# Mutating a minibinder against an SMI1/KNR4 family protein

Our target is an SMI1/KNR4 family protein from Chloroflexota: MEELQSQVRNAVELVQAEVRWRPGSETAHLLKRKVRNHLPLEATLADYEHIIASVVNDRDAELYVYWYEQVPYPTVVATVQDLRWLVMCDLDGVIESAFVVERPERYLGRPVFELLGRLGEILDYEP

Our starting binder, the first parent, is: MTREEAQEALFQELYGQVKDHITEGEGRELYRLFQRIMDNEGLDPLQKDRALDDLVEEFARRR

Here is the predicted structure of the unmutated complex.
């Protein structure tokens, strides 16, 4: 648990330093947001990355671990411009996805999401 | 750009990953399955991402 929490903290800090995508994936992710109306049709990749940066730098954000086939994905959730945004990365800080959660309590209440706490508290924790 | 144009652009992005490995008929099949995934309101964004990745991988393996 503490080793995992340290890995998650490190991954989030890497995203705070630089928004990085799996090569070639950013175009498809941007288009998916437009199809879903999470971003306006004129949005740029820079607009999308600005939202990601806002989420991962929000100390009041909720920090989760998303479990997929026993692989942990750091997941940060915050409100940006009245929309509840979720940002997910791997343990190396590479963005897996970022999107609007329409029913946050229902979606994030699923057992695959493990809540760690408030982002600011987790980032400030020193064992 | 319209919502429909954004969805078409997304398909073209995915199709481009496999077009050298599949026939025109398989391309039409890929399009139909893509649309079925995008129209499935039972899938959240992560589930759609996974379904699209699996679809592309399946068609890439055909040749």
């Amino acid at each position: 648990m503490e080793e995992l929490q340290s890995q998650v903290r490190n991954a989030v800090e890497l995203v705070q330093a630089e928004v990085r995508w799996r090569p070639g994936s950013e175009t498809a992710h941007l288009l998916k947001r437009k199809v879903r109306n999470h971003l306006p049709l004129e949005a740029t990749l820079a607009d999308y990355e600005h939202i990601i940066a806002s989420v991962v730098n929000d100390r009041d954000a909720e920090l989760y671990v998303y479990w997929y086939e026993q692989v942990p994905y750091p997941t940060v959730v915050a409100t940006v411009q009245d929309l509840r945004w979720l940002v997910m990365c791997d343990l190396d800080g590479v963005i897996e996805s970022a999107f609007v959660v329409e029913r946050p309590e229902r979606y994030l209440g699923r057992p695959v999401f493990e809540l760690l706490g408030r982002l600011g508290e987790i980032l400030d924790y020193e064992p | 750009m319209t919502r429909e144009e954004a969805q078409e652009a997304l398909f073209q992005e995915l199709y481009g990953q496999v077009k050298d490995h599949i026939t025109e008929g398989e391309g039409r099949e890929l399009y139909r399955l893509f649309q079925r995934i995008m129209d499935n309101e039972g899938l959240d964004p992560l589930q759609k991402d996974r379904a699209l990745d699996d679809l592309v991988e399946e068609f890439a393996r055909r040749r």

Every structure and binding outcome here is computed rather than measured.

## 1. D44P

Let's begin in a binder loop, with D44P. The aspartate rests against target Y107 and forms a salt bridge with target R110.

Basically, D44P pushes predicted binding downward, and we keep the parent. The mutant has no reliable pose to inspect, but proline cannot make a salt bridge, and this parent probably misses it.

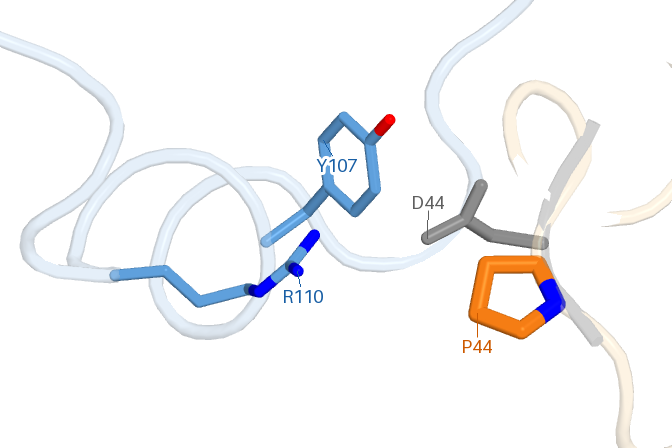
D44P beside target Y107 and R110, with the old side chain gray, the new one orange and target residues blue. Each close-up shows one of several predicted models, with close polar atoms joined by dashes; a bond that most other predictions lack is treated as absent in the text.

## 2. R50K

R50K, in the binder's third helix, replaces an arginine that lies against target Y68 and hydrogen-bonds to it.

The mutation has an essentially neutral influence on predicted binding, so the parent stays. Lysine only grazes the tyrosine, which suggests that the hydrogen bond is worth little.

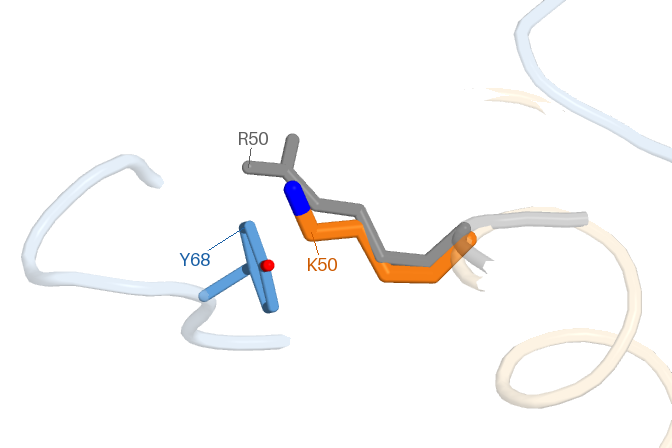
R50K next to target Y68.

## 3. L46I/K48M/D49A

Now take three mutations in that helix. Binder L46 sits against target Y66, M88 and F99, while binder K48 lies near the similarly charged target R36. Binder D49 makes a salt bridge with target K32 and a hydrogen bond with target S97.

For L46I/K48M/D49A, the prediction is a loss in affinity, with no dependable pose. Reshaping the leucine or removing the acid may outweigh any relief from charge repulsion, but we can't separate them.

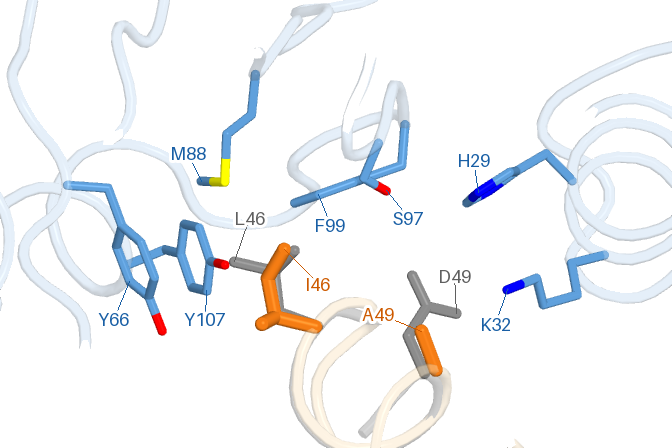
L46I and D49A among target residues including K32, Y66, M88, S97 and F99.

## 4. A6S

In the binder's first helix, A6S changes an alanine that brushes target L31, K34, V35 and L41.

Adding that hydroxyl pushes predicted binding down and leaves the pose uncertain. These surroundings are largely greasy, so serine may give up water without finding a hydrogen-bond partner.

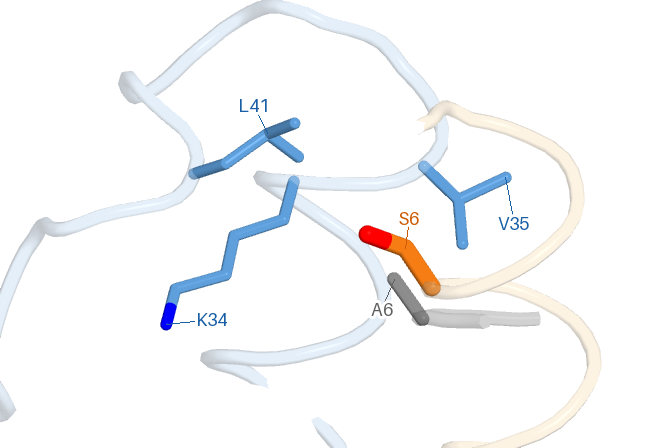
A6S near target K34, V35 and L41.

## 5. D44N

D44N turns the binder's acid beside target Y107 and R110 into an amide.

This mutation strongly disfavors predicted binding, and no trustworthy pose emerges. Asparagine keeps nearly the same shape, so we can infer that charge matters here, in a parent that pairs it with target R110.

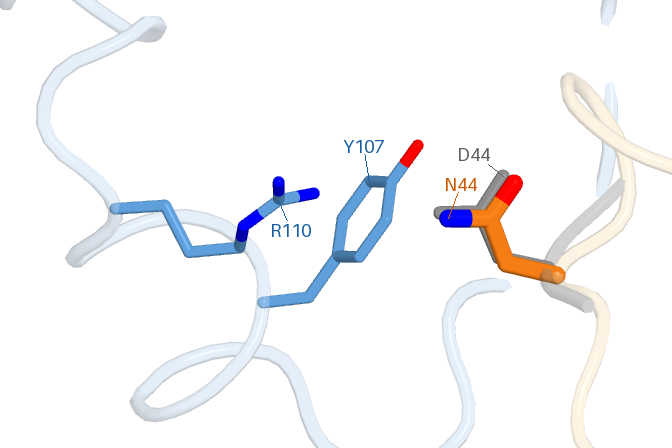
D44N with target Y107 and R110.

## 6. M1V/Q7I/A9L

M1V/Q7I/A9L takes us to the start of the binder. Its M1 and Q7 lightly touch target L41 and V35, respectively, and its A9 nestles against target L31.

Modelled against the target, this mutant loses affinity and has no clear placement. Leucine might be too bulky for the alanine's space, though either of the other mutations could be responsible.

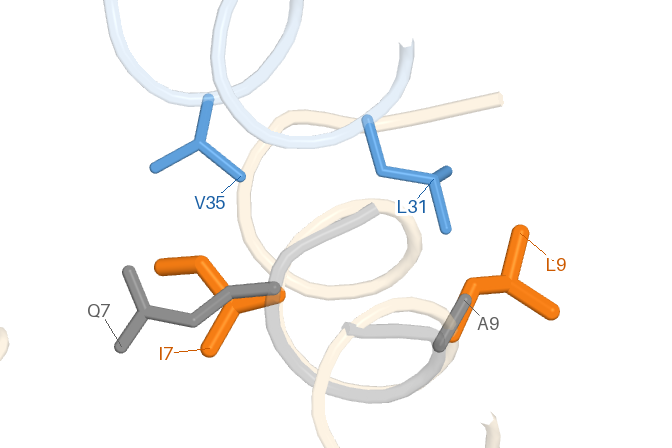
A9L and Q7I with target L31 and V35.

## 7. L10M/P45A/L46S

L10M/P45A/L46S spans two helices. Binder L10 lies against target A28, L31 and K32. Binder P45 and L46 share target F99, and the leucine also reaches target Y66 and M88.

Basically, the trio pushes predicted binding far downward. We get no reliable structure, but alanine and serine offer less nonpolar surface, which plausibly weakens the hold on the target's aromatic patch. The methionine may contribute too.

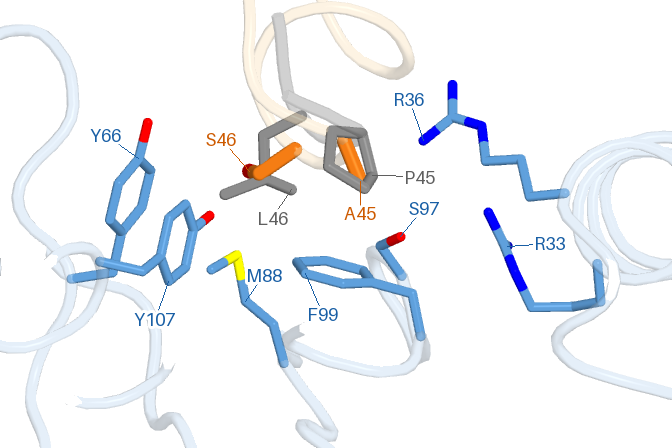
L46S and P45A facing target residues including Y66, M88 and F99.

## 8. L10I/Y31R/D44E

With L10I/Y31R/D44E, we change that same binder L10, a second-helix tyrosine with no lasting target contact, and the aspartate paired with target R110.

Together they strongly disfavor binding in the prediction, and the pose is unresolved. So keeping a negative charge at binder position 44 is no guarantee. Glutamate's extra length, isoleucine's branching near the backbone or a disturbed fold could each be the cost.

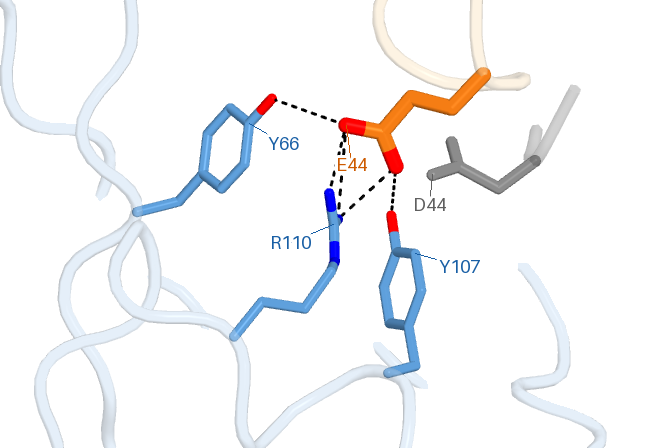
D44E near target Y66, Y107 and R110.

## 9. F11A

F11A removes an aromatic ring from the binder's first helix. That ring makes no consistent contact with the target.

The computed result is a loss in affinity, without a convincing pose. Interface contacts don't explain it; perhaps the ring helps hold the binder's helices together.

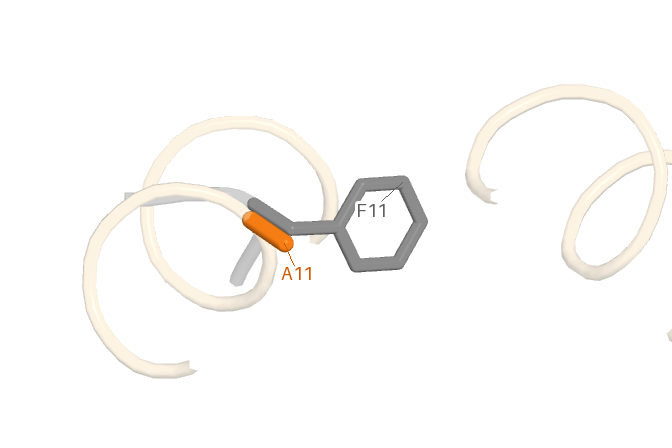
F11A, with no target residue close enough to draw.

## 10. R3E/D44N/K48A

Consider R3E/D44N/K48A. Binder R3 hydrogen-bonds to target N37 and the backbone of target K34, and leans on target V35 and L41. Binder D44 pairs with target R110, and binder K48 neighbors target R36.

This combination drives predicted binding sharply down, with no settled pose. D44N alone already does that, so we can't tell what the other two add.

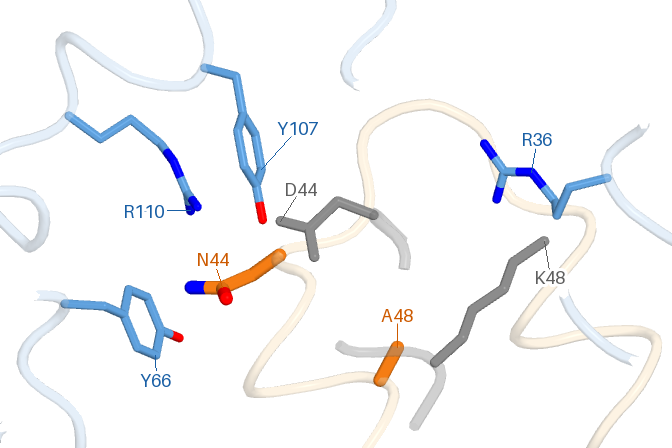
D44N and K48A laid onto the parent's pose, near target R36, Y66, Y107 and R110.

## 11. E13M

E13M replaces a glutamate in the binder's first helix that rests on target T27.

The mutation favors predicted binding, and this mutant becomes the parent. Methionine touches both target T27 and A28, although binder D49 loses its hydrogen bond to target S97. A flexible, uncharged chain probably covers these small residues more comfortably.

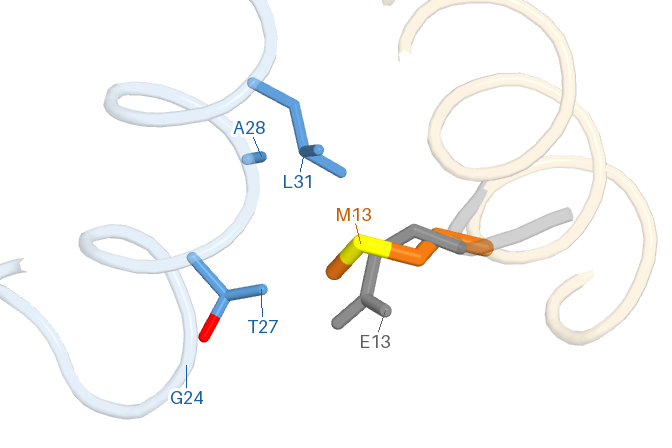
E13M beside target G24, T27, A28 and L31.

## 12. D44M

On the new parent, D44M puts methionine where the binder's aspartate still meets target Y107 and R110.

Here we get a large loss in predicted affinity, and the parent stays. The binder can't be placed reliably, but as with asparagine, the likely cost is breaking an existing salt bridge.

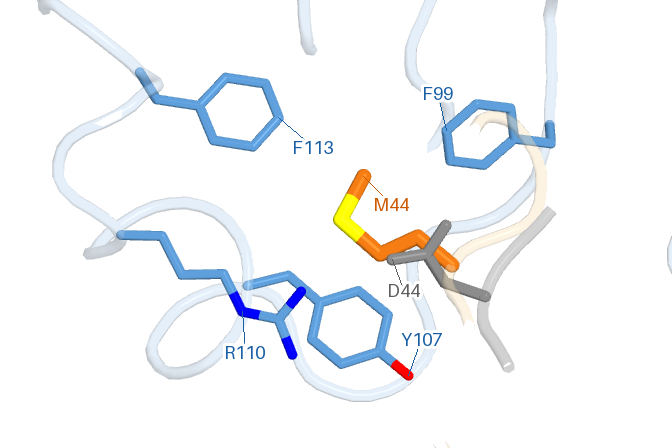
D44M among target F99, Y107, R110 and F113.

## 13. K48W

K48W changes the binder's third-helix lysine, whose positive charge sits close to that of target R36.

Basically, K48W pushes predicted binding upward, and we carry it forward. Tryptophan lies across target K32, V35 and R36. It likely helps by removing repulsion and by covering the valine and the carbon stems of the two basic residues.

The neighbors shift too. Among other changes, binder P45 gains contact with target H38, while binder D49 loses its salt bridge to target K32.

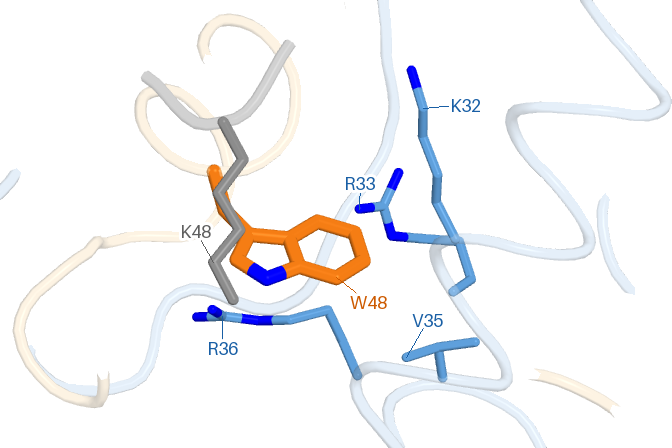
K48W with target K32, R33, V35 and R36.

## 14. M13E/E41P/D44P

M13E/E41P/D44P restores a glutamate and puts two prolines in a binder loop. Binder M13 currently touches target T27, A28 and L31, and binder E41 has no steady partner. Binder D44 rests on target Y107, but in this parent shows no salt bridge to target R110.

The set favors predicted binding, and all three mutations enter the parent. Binder E13 touches target T27 and A28, binder P41 skims target R36, and binder P44 keeps the contact with target Y107.

Remember that D44P alone hurts the starting design. Now there may be no salt bridge to lose, and the prolines may stiffen the loop in a useful shape. We can't credit any one mutation.

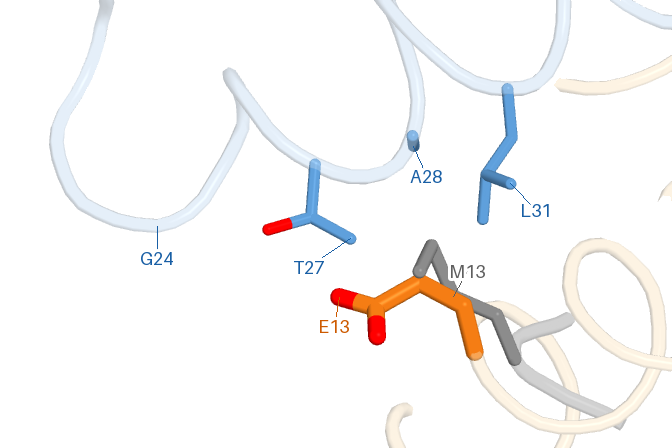
M13E beside target G24, T27, A28 and L31.

## 15. L10F

L10F enlarges the binder's first-helix leucine, which fits against target A28, L31 and K32.

For this mutant, predicted affinity falls steeply, so we keep leucine. The ring touches target L31, K32 and V35 but misses target A28, and binder A9 loses contact with target L31. It looks as though the bulk nudges the helix out of its seat.

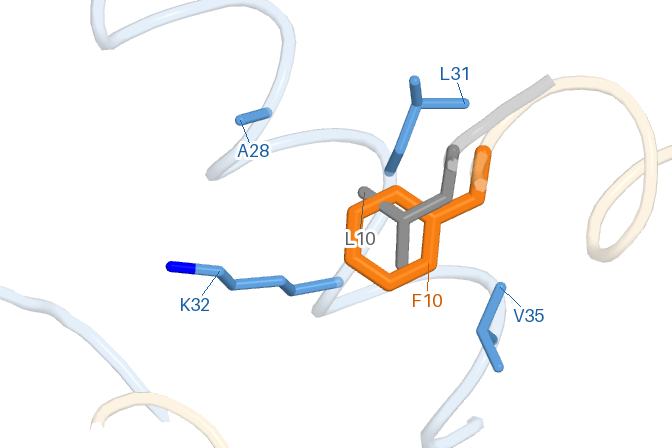
L10F against target A28, L31, K32 and V35.

## 16. P45D

P45D sits at the start of the binder's third helix, where proline contacts target H38, F99 and E102.

It pushes predicted binding a long way down. That is despite a new salt bridge to target R36 and continued contact with target H38 and F99. Burying a charge near the acidic target E102, or losing proline's rigidity, may cost more than the bridge returns.

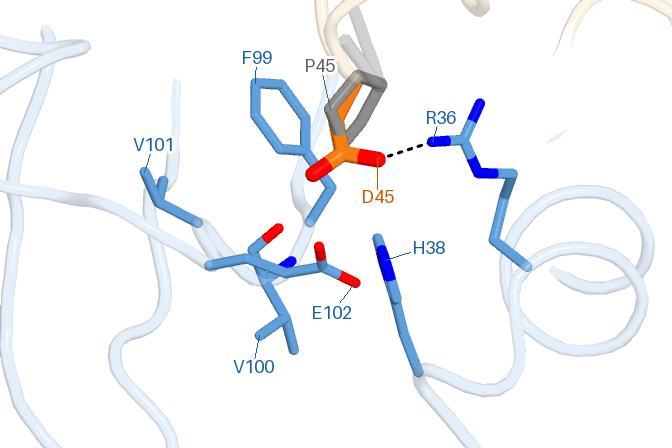
P45D among target residues including R36, H38, F99 and E102.

## 17. T2F

Near the binder's N-terminus, T2F replaces a threonine that only just reaches target L41.

Its influence on predicted binding is about neutral, and the parent stays. Phenylalanine settles onto target L41 while binder M1 lets go of it, so we are probably trading one contact for another.

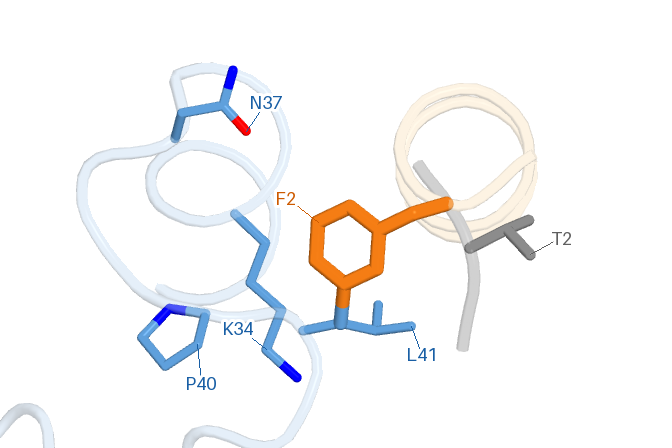
T2F near target K34, N37, P40 and L41.

## 18. T2F/L10W/W48D

T2F/L10W/W48D combines that mutation beside target L41 with changes to binder L10, on target A28, L31 and K32, and binder W48, on target K32, V35 and R36.

The prediction is a large loss in affinity, with no credible pose. Since T2F alone is neutral, suspicion falls on the others: tryptophan may crowd the leucine's site, and aspartate removes a broad packing surface.

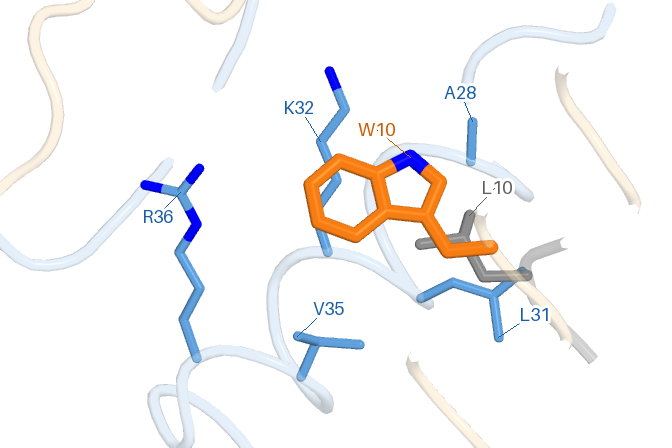
L10W with target A28, L31, K32, V35 and R36.

## 19. L46W

L46W enlarges the binder leucine that sits on target Y66, M88 and F99.

Basically, predicted binding goes nowhere, and we keep the parent. Tryptophan holds on to target F99 but exchanges target Y66 and M88 for Y107 and R110, while binder P44 loses target Y107. The gains and losses seem to cancel.

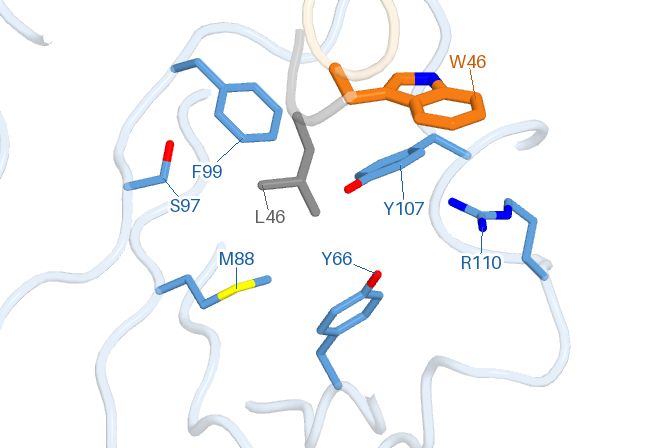
L46W among target Y66, M88, S97, F99, Y107 and R110.

## What this target wants

Our best design carries E41P/D44P/K48W, with binder position 13 back at glutamate. It is predicted to bind far better than the start, and its modelled interface is a confident one.

Here is its sequence: MTREEAQEALFQELYGQVKDHITEGEGRELYRLFQRIMDNPGLPPLQWDRALDDLVEEFARRR

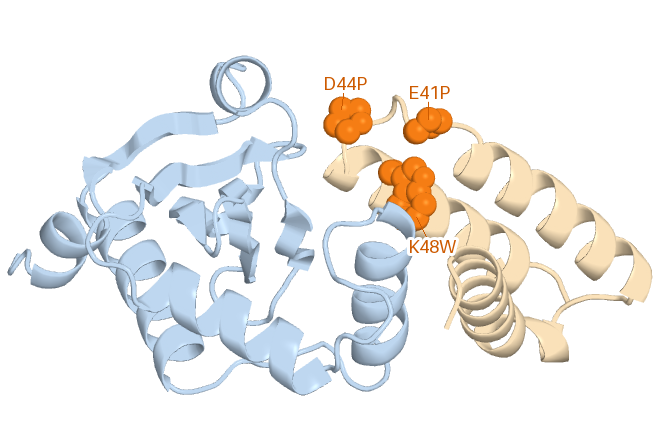
The final complex, with the target pale blue, the binder pale orange and side chains that differ from the start as orange spheres.

So what do the predictions favor? In the binder's first helix, they favor a close nonpolar fit around target L31, with alanine at 6 and leucine at 10. Keep binder F11 too, probably for the fold. Methionine helps at binder position 13, though the best design does without it.

In the binder's third helix, they favor proline at 45 and a sizeable hydrophobic residue at 46 over target F99, plus tryptophan at 48 across target K32, V35 and R36. Acids complete this face in the final model, with binder D49 and D53 pairing with target R33 and K32, respectively, although neither is tested alone. Binder position 44 depends on context: keep aspartate while it pairs with target R110, since proline succeeds only alongside other changes.

And the predictions argue against a hydroxyl at binder position 6, an aromatic ring at 10, an acid at 45, or a positive charge at 48 facing target R36.